Interviewer: The target is a DUF86 domain-containing protein from the Terrabacteria group: MNERIRSILEHILEDAKDIIAFSQAVGTLEELRKNSLVKKGVVMSLLNIGELASKLPSEFTGEHSQVPWRSMVGMRNFAAHGYHIMNLEIVWDTAQTAIPELIDFIEDILKKGN

The starting binder is a nanobody, numbered sequentially along its chain: EVQLVESGGGLVQPGGSLRLSCVGSGRNFNSYDLGWYRQAPGQEPEFLARISSLGRTRYADSVKGRFTISRDLAKSTVYLQMDYLKPEDTAVYYCNAILPFTNEEAWGQGTQVTVSS

Backbone model:
Amino acid sequence: MNERIRSILEHILEDAKDIIAFSQAVGTLEELRKNSLVKKGVVMSLLNIGELASKLPSEFTGEHSQVPWRSMVGMRNFAAHGYHIMNLEIVWDTAQTAIPELIDFIEDILKKGN
Amino acid sequence: EVQLVESGGGLVQPGGSLRLSCVGSGRNFNSYDLGWYRQAPGQEPEFLARISSLGRTRYADSVKGRFTISRDLAKSTVYLQMDYLKPEDTAVYYCNAILPFTNEEAWGQGTQVTVSS
Repeated sequence: MNERIRSILEHILEDAKDIIAFSQAVGTLEELRKNSLVKKGVVMSLLNIGELASKLPSEFTGEHSQVPWRSMVGMRNFAAHGYHIMNLEIVWDTAQTAIPELIDFIEDILKKGN
Repeated sequence: EVQLVESGGGLVQPGGSLRLSCVGSGRNFNSYDLGWYRQAPGQEPEFLARISSLGRTRYADSVKGRFTISRDLAKSTVYLQMDYLKPEDTAVYYCNAILPFTNEEAWGQGTQVTVSS
């Protein structure tokens, strides 16, 4: 595996694990709504994941099409604009469902690529 | 543009079972996470269950062990099997679809479930 691609994947994994830790710290969507610091942490981590995903070569992303790379890149634009259409129910579902799946995929890719 | 249509609601006695269905349509529907919520009159909507496109499930504590979510990708359908129903489960049940990492969300029109002795 290219070292640049490995570095990008490792940083995506770090940001994904941060989202897990942040969401566990508040425990529920109701508590997330009340916690500006954790909300900003989760949103910034999603932004960073999208930025990192945008740097992956299309050959690599084509080889791992089970990962929603295009949606992740699009989340960068959503998060970067910081606009009120940030639906916290969707952010919470992404954190609780999609992020654990992303972690599993990235860890598997890194394990096989060593 | 995802469209969702629920069915399977009705009247059931305490301790009974019902299976709700939600048929979806629209571009890329099978990539959506699908879920169920319910709302009793005068209450906030309550999350019940979610299933990802890869089959990962999660449940609210209030229904864990009694409700089972599943999906059939070939039929574009999500199910909620509800067992050991209680009067407290009386509500309108809604199907929900979310595309992860986006702002795309869709809701069905709801189906009434009434649990009454």

Where do they meet?

Designer: On a mostly helical surface. The binder's CDR3 covers a hydrophobic patch including target L46, M72, F78 and I90, while its CDR2 faces acidic target D93, E101 and D104. All structures and binding effects here are computed, not measured.

Interviewer: Any binding penalty from the first swap, E104->M?

Designer: None; it's a large predicted bonus, and this becomes the parent sequence. Either side chain at this CDR3 position only grazes target I90, so contacts don't explain the gain. Shedding a negative charge near an acidic surface may help.

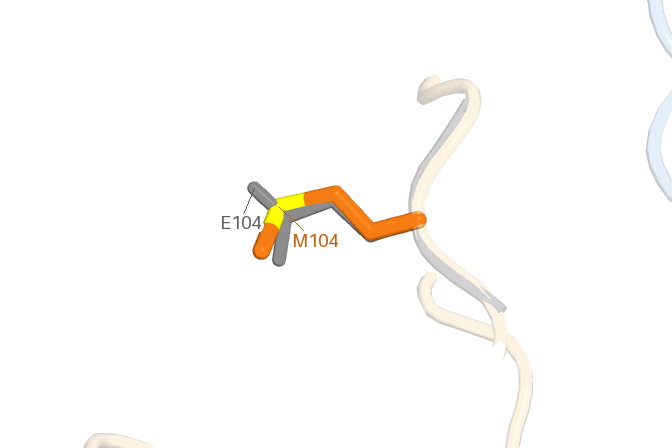
E104->M, with the old side chain gray, the new one orange and no target residue, blue in other close-ups, near enough to draw. Here and below, any dashes link polar atoms that lie close in one sampled model; the text counts only contacts that most of the models share.

Interviewer: Should N103->Y be considered a gain-of-binding variant?

Designer: No, it's predicted to lose binding. In CDR3, asparagine rests against target F78 and hydrogen-bonds to the target's N87 backbone. Tyrosine keeps F78 and adds target M86 but loses that bond, apparently a poor trade.

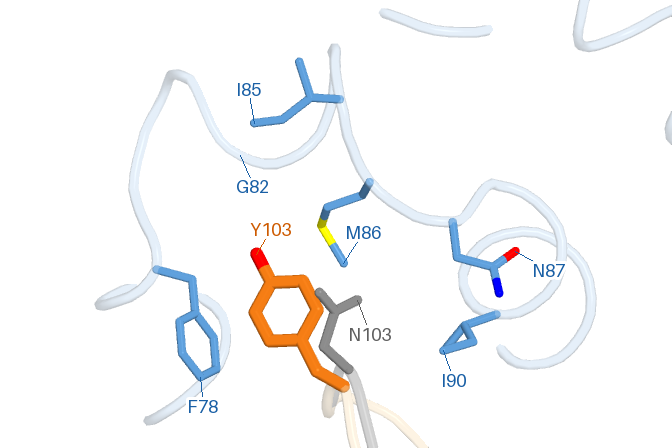
N103->Y beside target F78, M86 and N87.

Interviewer: Could R56->V + R58->H weaken the interaction?

Designer: Yes, it likely weakens it greatly, and no reliable pose emerges. These CDR2 arginines form salt bridges, R56 to target D104 and R58 to target D93. Neither replacement offers their reach or dependable positive charge.

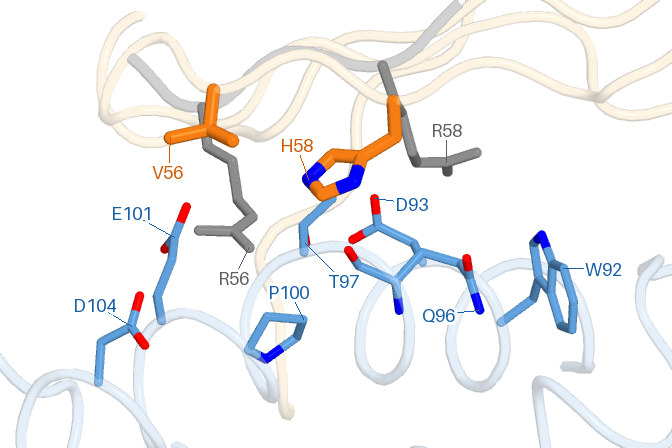
R56->V + R58->H near target D93, T97, E101 and D104.

Interviewer: Any penalty from D33->S?

Designer: Yes, a predicted penalty. In CDR1, serine replaces a like-charge encounter with target D93 by a hydrogen bond, which sounds favorable, but binder N103 loses contact with target F78. Removing this charge isn't sufficient by itself.

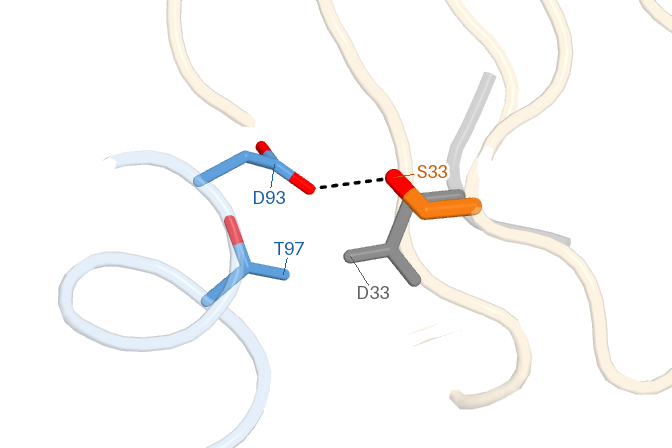
D33->S beside target D93 and T97.

Interviewer: Does R56->K + R58->K count as a gain of binding?

Designer: No, modelled binding falls. K56 still pairs with target D104, but K58 finds no lasting partner, the pose shifts, and binder R50 loses its bridge to target D93. Charge alone seems insufficient; arginine's broad hydrogen-bonding tip may matter.

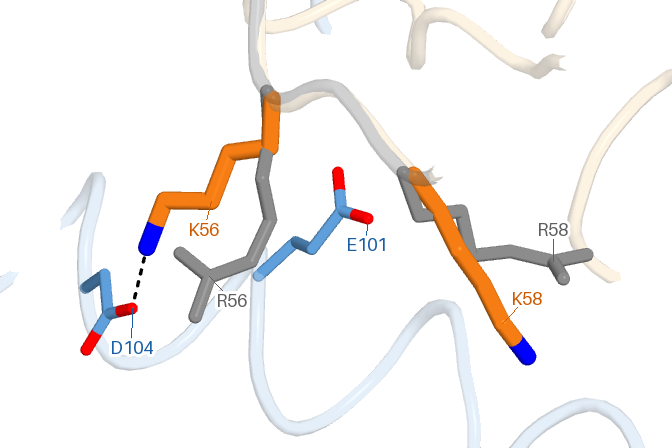
R56->K + R58->K near target E101 and D104, with the old binder laid onto the new pose.

Interviewer: Could L99->G + F101->Y weaken the interaction?

Designer: Yes, it likely does. In CDR3, L99 only brushes the target, but F101 nestles among target L46, P68, M72 and I99. Tyrosine instead lies against target N48 and L52 and hydrogen-bonds to D15, while the G99 backbone bonds to target R4. The hydroxyl may suit the greasy pocket poorly, or glycine may loosen the loop.

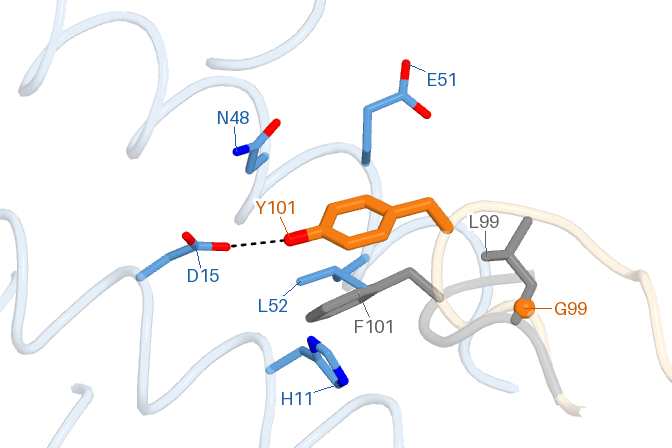
L99->G + F101->Y near target D15, N48 and L52, with the old binder laid onto the new pose.

Interviewer: Any binding cost from S52->A + M104->P?

Designer: Yes, a large predicted one, with no trustworthy placement. Alanine cannot make the hydrogen bond from CDR2's S52 to target E101, and proline may distort the CDR3 backbone. Either could be responsible.

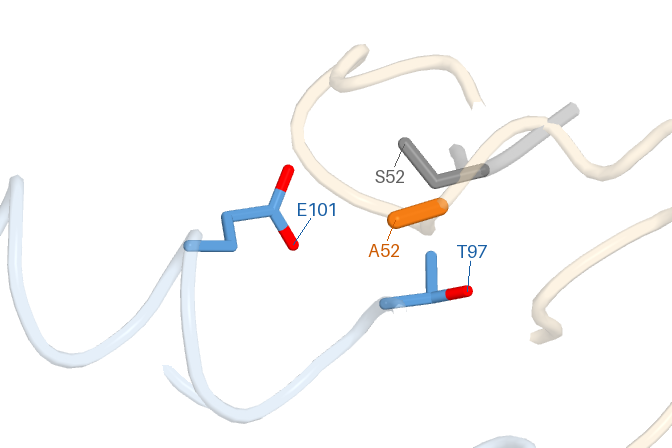
S52->A, from S52->A + M104->P, beside target T97 and E101.

Interviewer: Is R58->Q + L99->N a gain-of-binding variant?

Designer: No, predicted binding drops sharply and the pose is uncertain. Neutral glutamine cannot replace the salt bridge to target D93, and asparagine puts a polar group where leucine skimmed target S71 and I90.

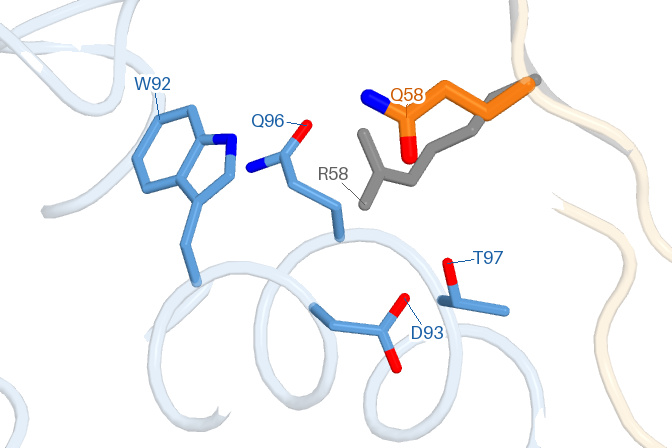
R58->Q, from R58->Q + L99->N, laid onto the earlier pose near target D93, Q96 and T97.

Interviewer: Could R58->T + F101->I weaken binding?

Designer: Yes, severely in the prediction, which finds no convincing complex. Threonine is short and uncharged for a position bridging to target D93. Isoleucine stays hydrophobic but may underfill the pocket around target L46 and M72.

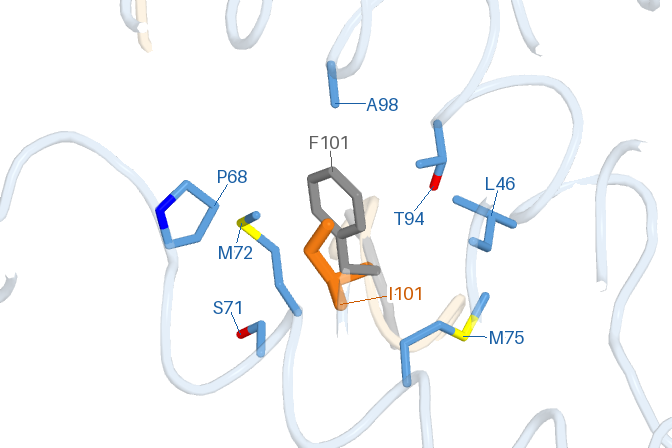
F101->I, from R58->T + F101->I, laid onto the earlier pose near target L46, M72 and T94.

Interviewer: Any penalty from R56->I + I98->Y?

Designer: Yes, a heavy predicted one. Position 56 loses its bridge to target D104 and holds nothing steadily. CDR3's I98 lies against target I90 and D93, whereas tyrosine ends up by target R4 and S7 in a shifted pose. Lost charge and added bulk are both plausible causes.

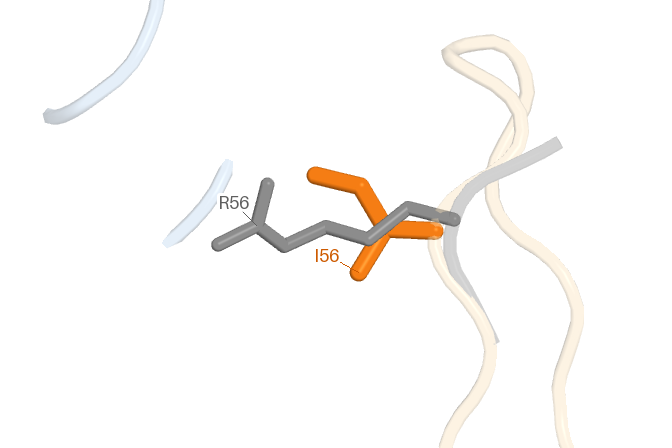
R56->I, from R56->I + I98->Y, with the old binder laid onto the new pose and no target residue near enough to draw.

Interviewer: Should S52->I + N103->L be considered a gain of binding?

Designer: No, it's expected to lose a great deal, and the binder can't be placed reliably. Both swaps remove hydrogen-bonding side chains, whose partners are target E101 and the target's N87 backbone. Isoleucine may also crowd position 52.

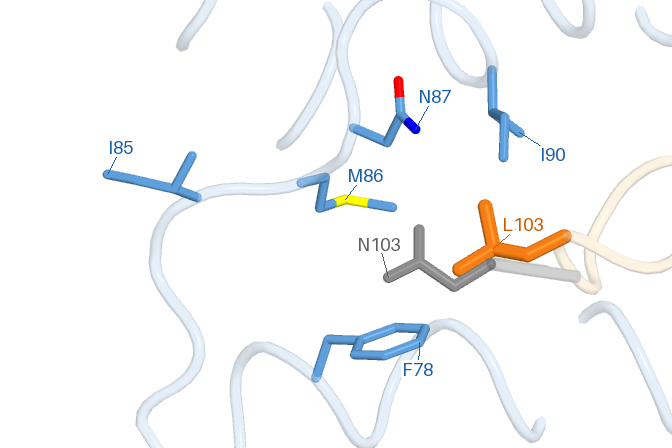
N103->L, from S52->I + N103->L, near target F78, M86 and N87.

Interviewer: Could R58->Y alone weaken the interaction?

Designer: Yes, it likely weakens it drastically, leaving no credible pose. Arginine bridges to target D93, lies along Q96 and hydrogen-bonds to T97. Tyrosine has size but no charge, and this lone swap implicates R58 directly.

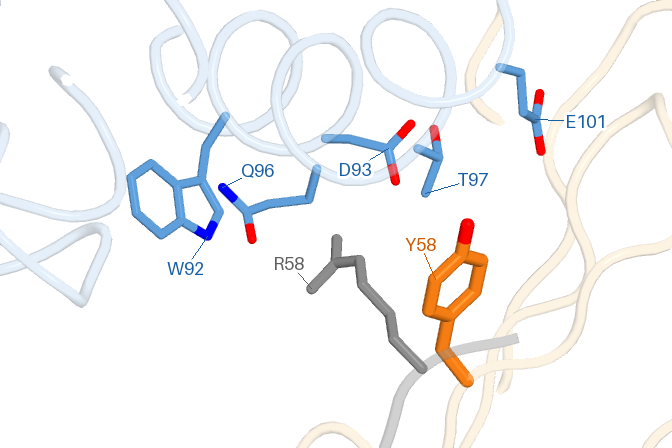
R58->Y near target D93, Q96 and T97.

Interviewer: Any binding penalty from D33->L + S52->G?

Designer: None; it's a large predicted bonus, and both swaps enter the parent sequence. Leucine replaces the repulsion from target D93 with nonpolar contact against target T97 and A98. Glycine gives up serine's hydrogen bond to target E101, but the binder's S53 backbone now bonds there. Perhaps glycine lets CDR2 settle closer, though neither swap can claim the credit alone.

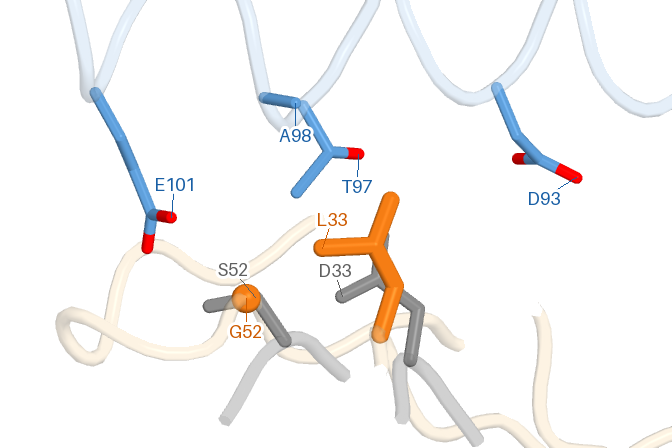
D33->L + S52->G near target D93, T97, A98 and E101.

Interviewer: Should L54->F + E105->Q be considered a gain-of-binding variant?

Designer: Yes, it's predicted to gain binding, and the parent sequence takes both. In CDR2, phenylalanine keeps leucine's contacts with target Q66 and E101 and adds V67. In CDR3, glutamine removes a negative charge near target E89 and rests against target I90. Either or both may help.

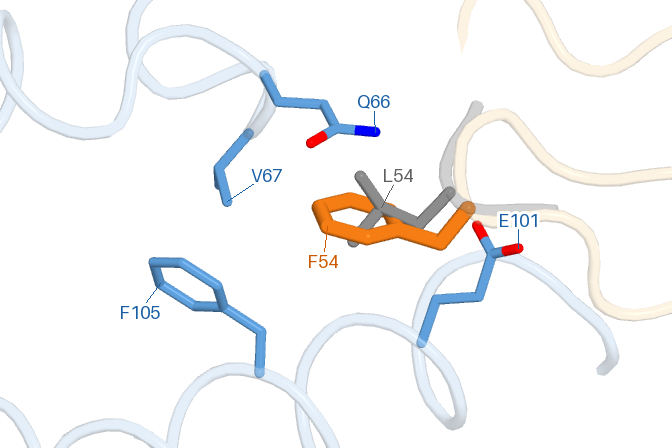
L54->F, from L54->F + E105->Q, near target Q66, V67 and E101.

Interviewer: Could G52->K + N103->F weaken the interaction?

Designer: Yes, greatly by prediction, with no dependable pose. Lysine might seem suited to target E101, but there may be no room where glycine sits. Phenylalanine cannot reproduce N103's hydrogen bonds, now to the backbone of target I85 and N87.

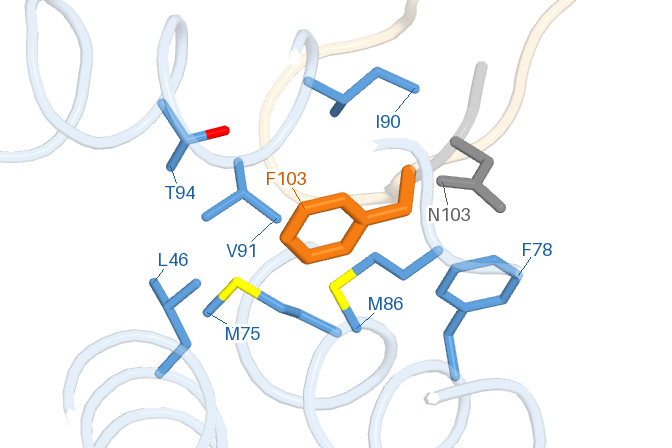
N103->F, from G52->K + N103->F, near target F78, M86 and I90.

Interviewer: Any penalty from S53->A + N103->W?

Designer: Yes, a steep predicted one. In CDR2, alanine keeps the backbone bond to target E101 and adds one to Q66. Tryptophan retains contact with target F78 and M86 but loses asparagine's hydrogen bonds, making it the likelier culprit.

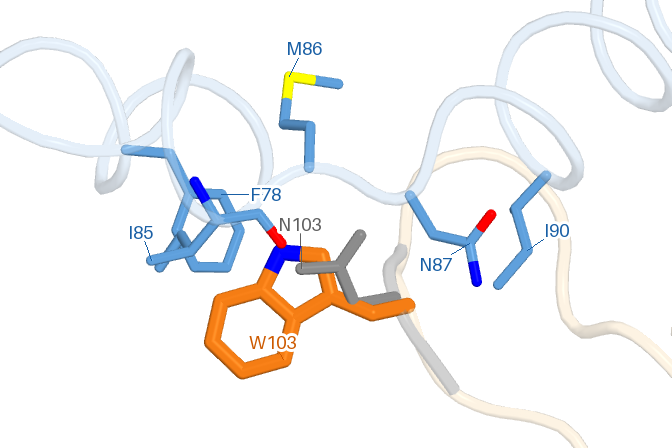
N103->W, from S53->A + N103->W, near target F78, I85, M86 and N87.

Interviewer: Does L33->V + L99->F gain binding?

Designer: No, computed binding falls a long way. Leucine 33 spans target D93, T97 and A98, while shorter valine reaches only T97. F99 merely grazes target S71, and binder P100 loses target T94. Reach at 33 may matter, though the new ring could also disturb CDR3.

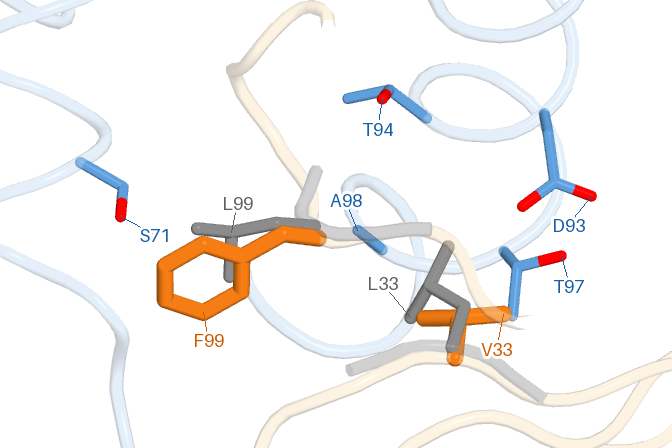
L33->V + L99->F near target S71, D93, T97 and A98.

Interviewer: Could S53->D + F101->W weaken the interaction?

Designer: Unlikely; predicted binding stays similar, and the parent sequence stands. Aspartate keeps the backbone bond to target E101 but brings like charges together. Tryptophan occupies the same pocket, gaining target I49 while losing P68 and M75. The swaps may each be neutral, or may cancel.

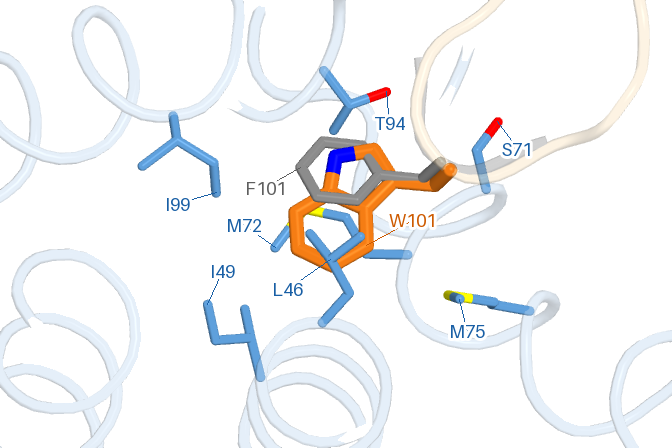
F101->W, from S53->D + F101->W, among target L46, I49, M72 and I99.

Interviewer: Which design is best overall?

Designer: The one carrying D33->L + S52->G + L54->F + E104->M + E105->Q. It is predicted to bind far better than the start, with a confidently modelled interface: EVQLVESGGGLVQPGGSLRLSCVGSGRNFNSYLLGWYRQAPGQEPEFLARIGSFGRTRYADSVKGRFTISRDLAKSTVYLQMDYLKPEDTAVYYCNAILPFTNMQAWGQGTQVTVSS

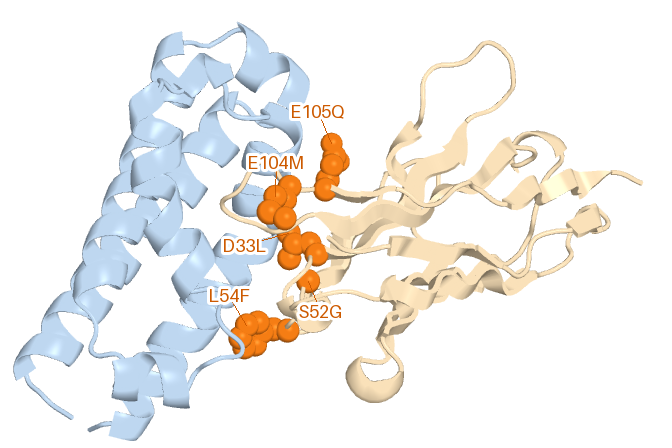
The final complex, with the target pale blue, the binder pale orange and the changed side chains as orange spheres.

Interviewer: What does this target want from a binder?

Designer: The predictions favor hydrophobic anchors beside precise polar contacts. Binder 101 suits phenylalanine, or possibly tryptophan, in the pocket around target L46, M72 and I99. Binder 58 needs arginine for target D93, which binder R50 also bridges, and arginine at 56 is worth keeping near target E101. Asparagine at 103 ties CDR3 to the target's backbone, and I98 covers target I90.

They also favor leucine at 33 together with glycine at 52, where the nearby CDR2 backbone grips target E101, plus methionine at 104 and phenylalanine at 54 paired with glutamine at 105. They disfavor replacing R58 and putting large hydrophobic residues at 103. With less certainty, since the evidence comes from paired swaps, they disfavor bulk at 52, changes to L99 and acidic side chains at 105.